Researcher: The target is an acetyltransferase from Pseudomonadota.

Target sequence: MHLQTPRLLLRAMRPSDDKDLFRIYGDPATNTFNPAGPYPDLAHAQKVLADRLRSCQRYGYDSWAIATQGAPDTLIGFGGLSVRLYGDETINNLGYRFATSAWGKGYATELSRFALEYGFRELGLDTISARVRRHHQASIHVLEKTGLRFVNEIHDVDNAPPSLVYAITQQEWQADRSRECG

Starting binder: GFDYKEYARQARAIGKRERRNFMIGLDKYGDNPSPEIEQALFEEMLAAIKEQLAALLKRFKEEAAAQ

Modeller: All structures and outcomes here are computed predictions, not laboratory measurements.

Researcher: The first trial is M23F, in the binder's first helix. The methionine rests against target R58 and Y59. What does a ring do there?

Modeller: It gives a poorer predicted binder, so the starting design remains the incumbent. No reliable pose emerges, leaving the cause unclear.

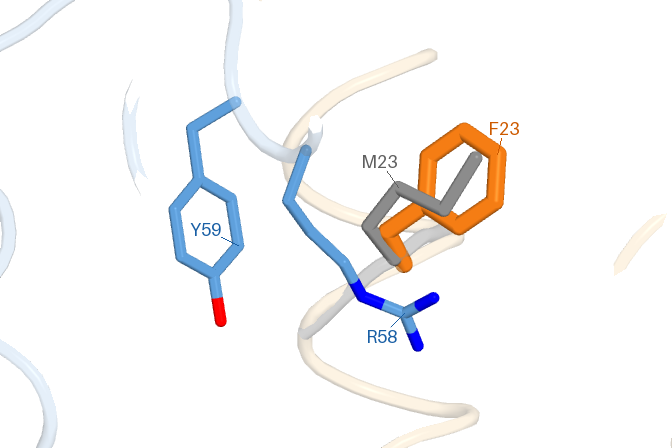
M23F beside target R58 and Y59, with the old side chain gray, the new one orange and target residues blue. These views use one predicted model apiece and draw its polar contacts as dashes; only those that persist from model to model count as bonds in the text.

Researcher: And K16Y? The lysine only grazes target E122 and L123.

Modeller: Predicted affinity is higher, and this becomes the incumbent. Y16 lies against target G60 and L123, probably covering surface that lysine leaves open. Binder R19 gains a hydrogen bond to target Q57's backbone, and binder M23's backbone gains one to target R58. Binder R20 loses its bond to target L123, and binder I24 leaves target Y59.

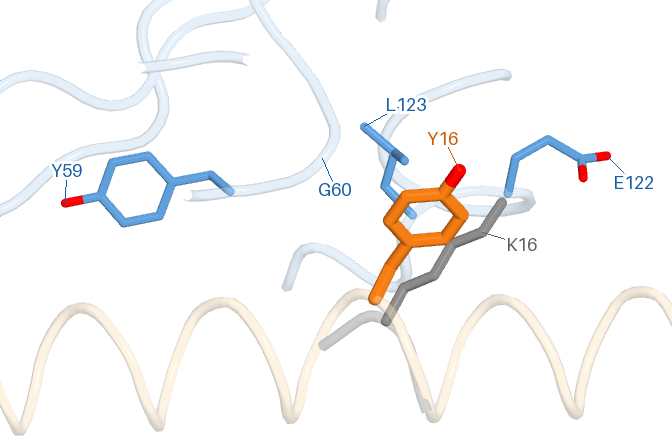
K16Y with target Y59, G60, E122 and L123.

Researcher: A13N changes an alanine that lightly brushes target R121 through G124. What follows?

Modeller: A far poorer predicted binder, with no dependable placement. The spot may have room only for a very small side chain.

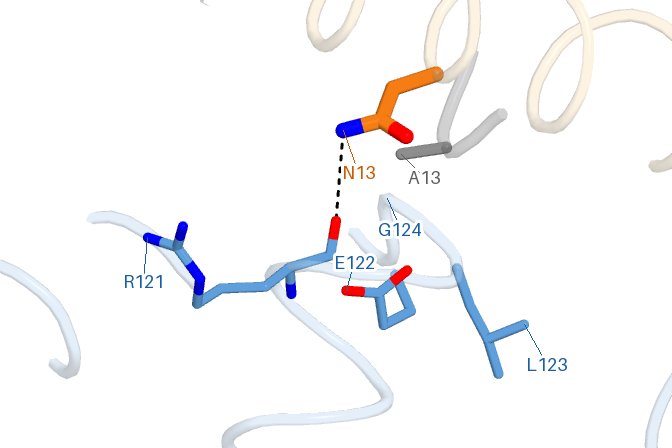
A13N facing target R121 through G124.

Researcher: What about Y16N with R17Q? Y16 contacts target G60 and L123, while R17 lies against target G124 and hydrogen-bonds to its backbone.

Modeller: Predicted affinity is much lower, and the pose is uncertain. The shorter side chains may fall short of those partners, but their effects cannot be separated.

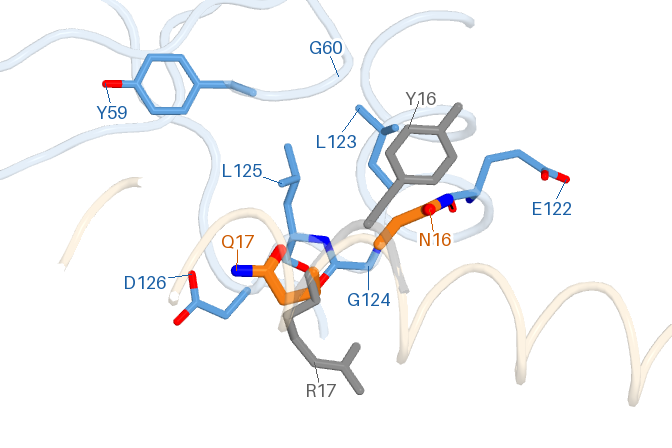
Y16N and R17Q near target G60, L123 and G124.

Researcher: In the incumbent, R20 sits against target Y61, V83 and L125. How does R20Y fare?

Modeller: It is a better predicted binder and is carried forward. Y20 meets target Y59, V83 and T90, although binder D27 loses its hydrogen bond to target Y59. A ring plausibly suits this uncharged patch better than arginine.

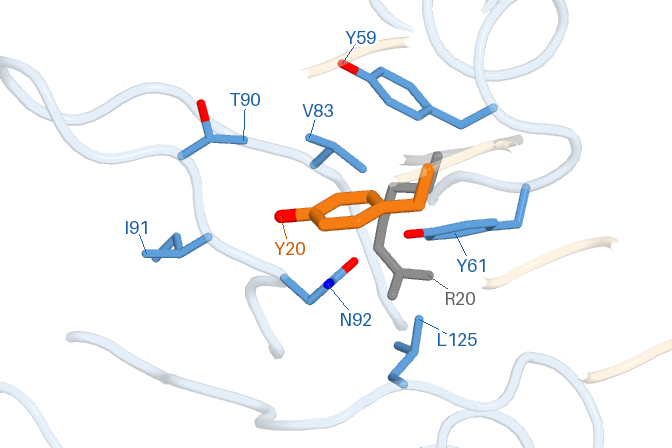
R20Y among target Y59, Y61, V83, T90 and L125.

Researcher: R9 touches target R121 and E122 and hydrogen-bonds to that arginine's backbone, despite their like charges. What does R9Y do?

Modeller: The variant is expected to be a much weaker binder, and has no trustworthy pose. Removing the repulsion apparently cannot make up for losing arginine's contacts.

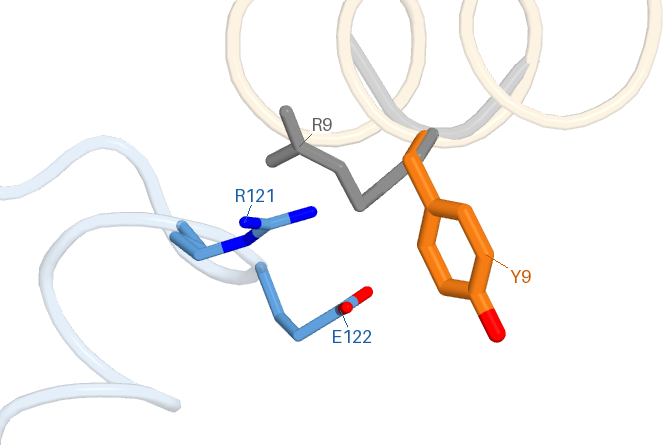
R9Y overlaid on the earlier pose, beside target R121 and E122.

Researcher: And R19K? The arginine hydrogen-bonds to the backbones of target Q57 and R58 and leans on target Y59.

Modeller: Predicted affinity is far lower, with no settled placement. Lysine keeps the charge, so arginine's branched, hydrogen-donating tip is probably what matters.

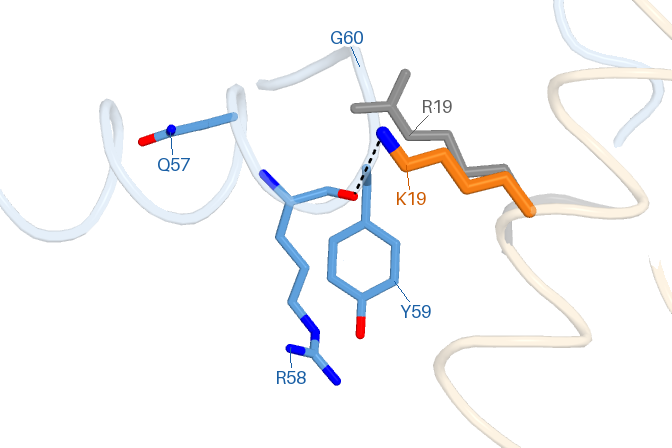
R19K alongside target Q57 through G60.

Researcher: What about R12T with R19T? R12 forms a salt bridge with target E122, and R19 holds the same target Q57 to Y59 stretch.

Modeller: Together they make a much poorer predicted binder that cannot be placed reliably. Threonine is likely too short for either role, though neither mutation is isolated.

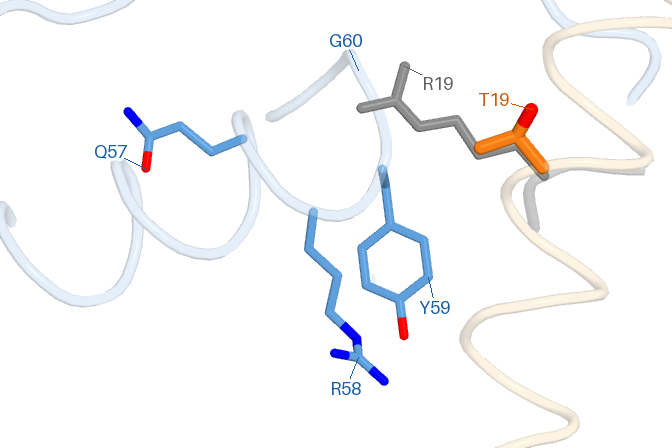
R19T superimposed on the earlier pose, near target Q57 through G60.

Researcher: M23 still rests on target R58 and Y59, its backbone hydrogen-bonded to the former. What happens with M23W?

Modeller: Predicted affinity is about the same, so the incumbent stays. Tryptophan touches both residues and hydrogen-bonds to target R58's backbone, suggesting that the extra bulk fits but adds little.

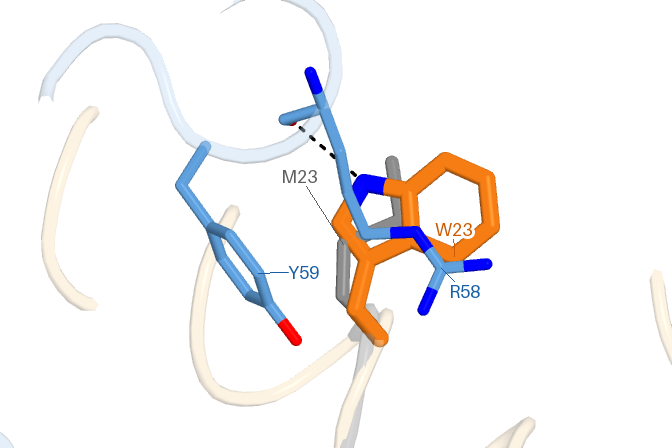
M23W against target R58 and Y59.

Researcher: And M23L, starting from those same contacts?

Modeller: That is expected to be a far weaker binder. Leucine still meets target R58 and Y59, but the pose moves and binder R19 comes off target Y59. Its branched, nonplanar shape may fit awkwardly.

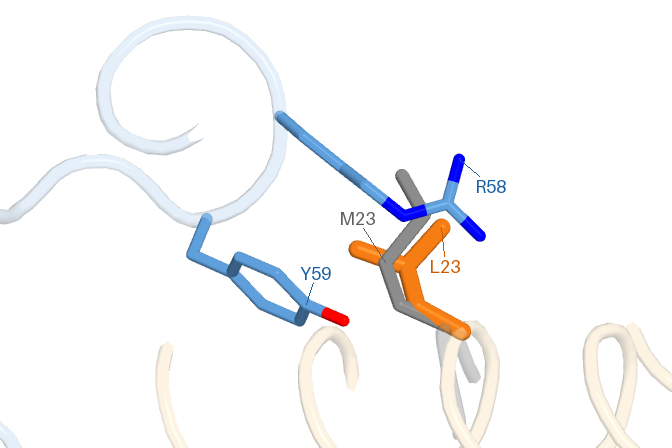
M23L against target R58 and Y59.

Researcher: R9D reverses the charge of the residue touching target R121 and E122. What is the result?

Modeller: Much lower predicted affinity, without a credible pose. Aspartate might attract target R121 but could repel target E122, and like tyrosine it probably cannot reproduce arginine's hydrogen bond.

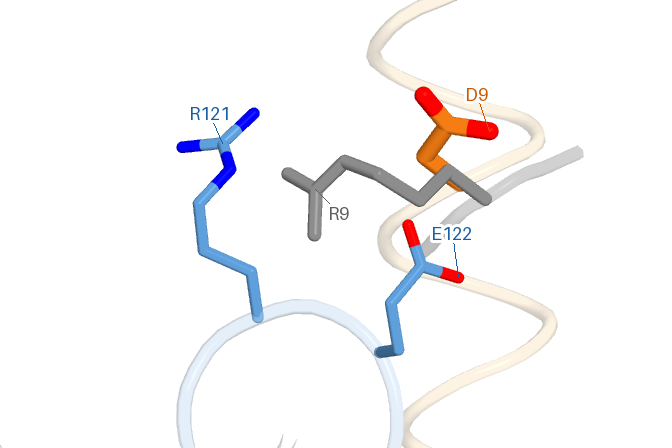
R9D near target R121 and E122.

Researcher: How about A13M with L26D? A13 skims target R121 through G124, and L26 scarcely reaches target R58.

Modeller: This is a far poorer predicted binder, its placement unresolved. Crowding at binder position 13 would agree with A13N, but L26D could also contribute.

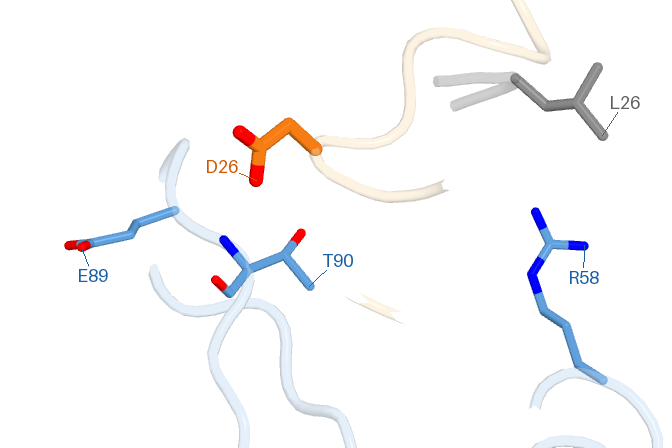
L26D overlaid on the earlier pose, with target R58, E89 and T90.

Researcher: What does A13L do alone, beside that same target R121 to G124 stretch?

Modeller: Predicted affinity is again far lower, and no clear pose forms. Polar and nonpolar replacements both suffer, which points to size.

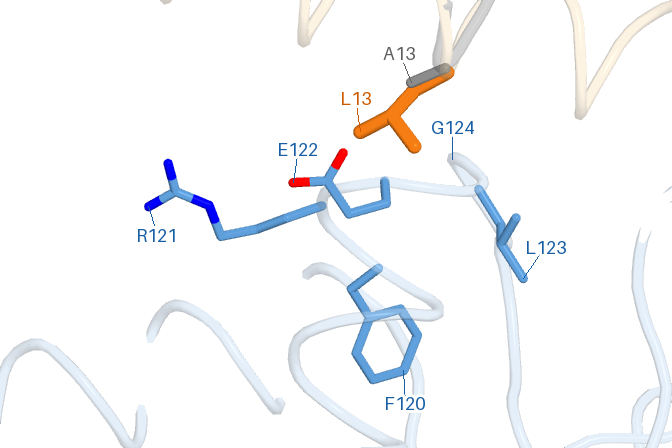
A13L superimposed on the earlier pose, facing target F120 through G124.

Researcher: R12E and D27S alter residues that form salt bridges with target E122 and R58, respectively. How does the pair do?

Modeller: It is expected to be a much weaker binder, with no reliable arrangement. Glutamate may repel target E122, and serine gives up a charge pairing, but each one's share is unknown.

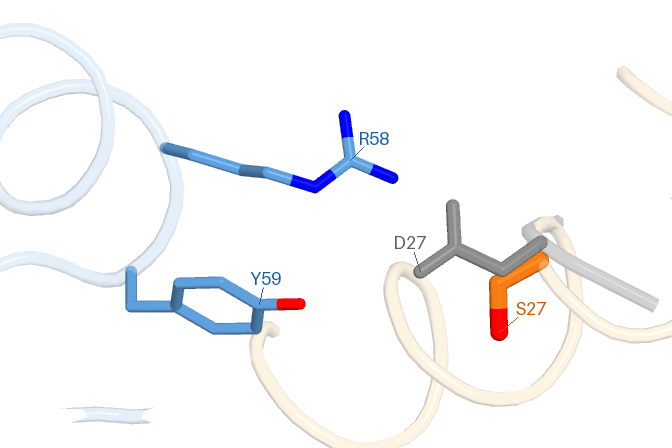
D27S placed on the earlier pose, beside target R58 and Y59.

Researcher: What about M23F with R59K? M23 contacts target R58 and Y59, while binder R59, in the second helix, has no consistent target contact.

Modeller: The result is a better predicted binder, and both mutations join the incumbent. F23 lies against target R58 and Y59, and binder R17 gains a salt bridge to target D126. M23F alone lowers predicted affinity in the starting design, so the ring may depend on binder Y16 and Y20, or R59K may matter. Neither mutation can take sole credit.

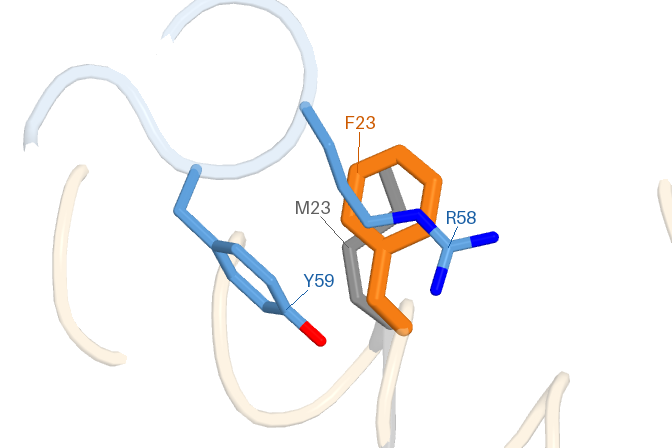
M23F next to target R58 and Y59.

Researcher: And Y7F with G25K? Both sit in the first helix, without lasting target contacts.

Modeller: Predicted affinity is higher, and both are kept. Neither new residue steadily touches the target, so contacts do not explain it. Replacing glycine might stabilize the helix, but the mutations are not tested separately.

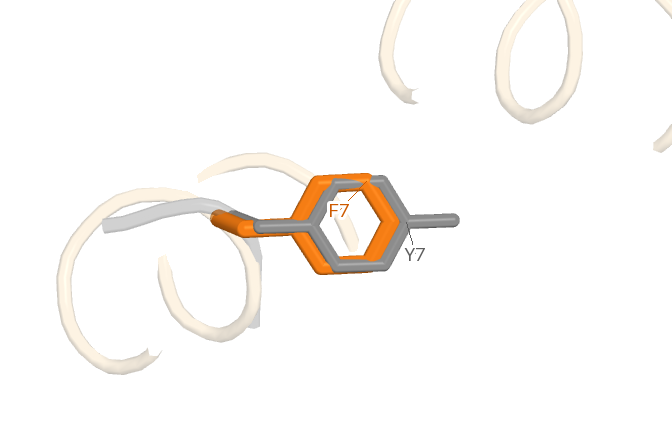
Y7F, with no target residue near enough to draw.

Researcher: What does R19W do to the arginine that bonds to the backbones of target Q57 and R58 and touches target Y59?

Modeller: It yields a far poorer predicted binder. Tryptophan keeps no regular target contact, presumably because it cannot mimic arginine's hydrogen bonding.

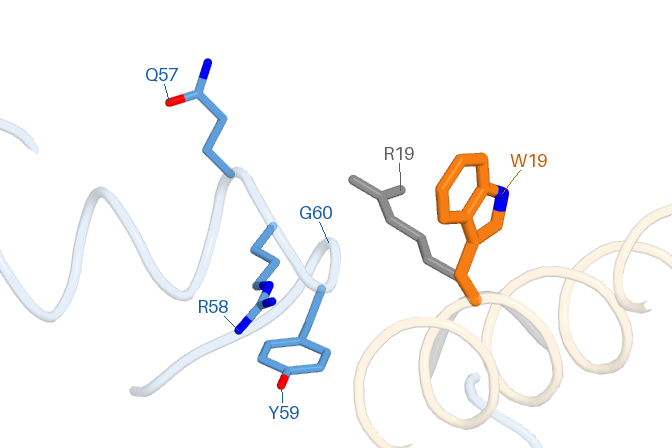
R19W alongside target Q57 through G60.

Researcher: And A13F, where alanine just brushes target R121 through G124?

Modeller: Predicted affinity is much lower, with no convincing pose, again suggesting a shortage of room.

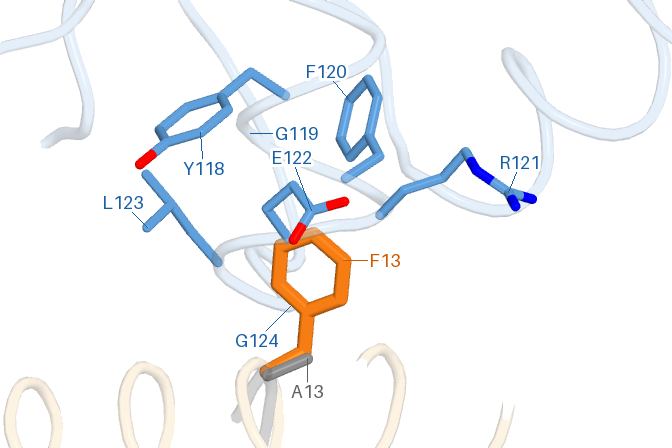
A13F overlaid on the earlier pose, near target Y118 through G124.

Researcher: Which design is best overall?

Modeller: The incumbent carrying Y7F, K16Y, R20Y, M23F, G25K and R59K. It is a far better predicted binder than the start, with a confidently modelled interface.

Final binder: GFDYKEFARQARAIGYRERYNFFIKLDKYGDNPSPEIEQALFEEMLAAIKEQLAALLKKFKEEAAAQ

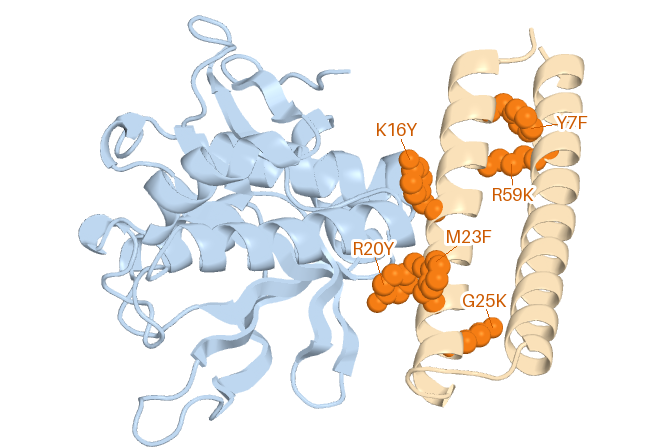
The final complex, with the target pale blue, the binder pale orange and side chains changed from the start as orange spheres.

Researcher: What does this target want from a binder?

Modeller: The predictions favor a single helix presenting aromatic rings among long, charged side chains. Binder Y16 covers target G60 and L123, and binder Y20 covers target Y59, V83, T90 and N92. Binder F23 meets target R58 and Y59, with binder I24 nearby on target T90. Position 23 also accommodates methionine or tryptophan, and phenylalanine's value appears to depend on context.

They also favor arginines that hydrogen-bond to the target's backbone: binder R9 to target R121, binder R17 to target G124, and binder R19 to target Q57 and R58. Binder E6, R12 and D27 form salt bridges with target R121, E122 and R58, respectively. Single mutations support R9 and R19, whereas R12, R17 and D27 change only in paired mutations and E6 is untested.

In the binder, the predictions argue against enlarging A13, placing leucine at 23, or replacing R9 or R19. At position 19, even lysine is no substitute.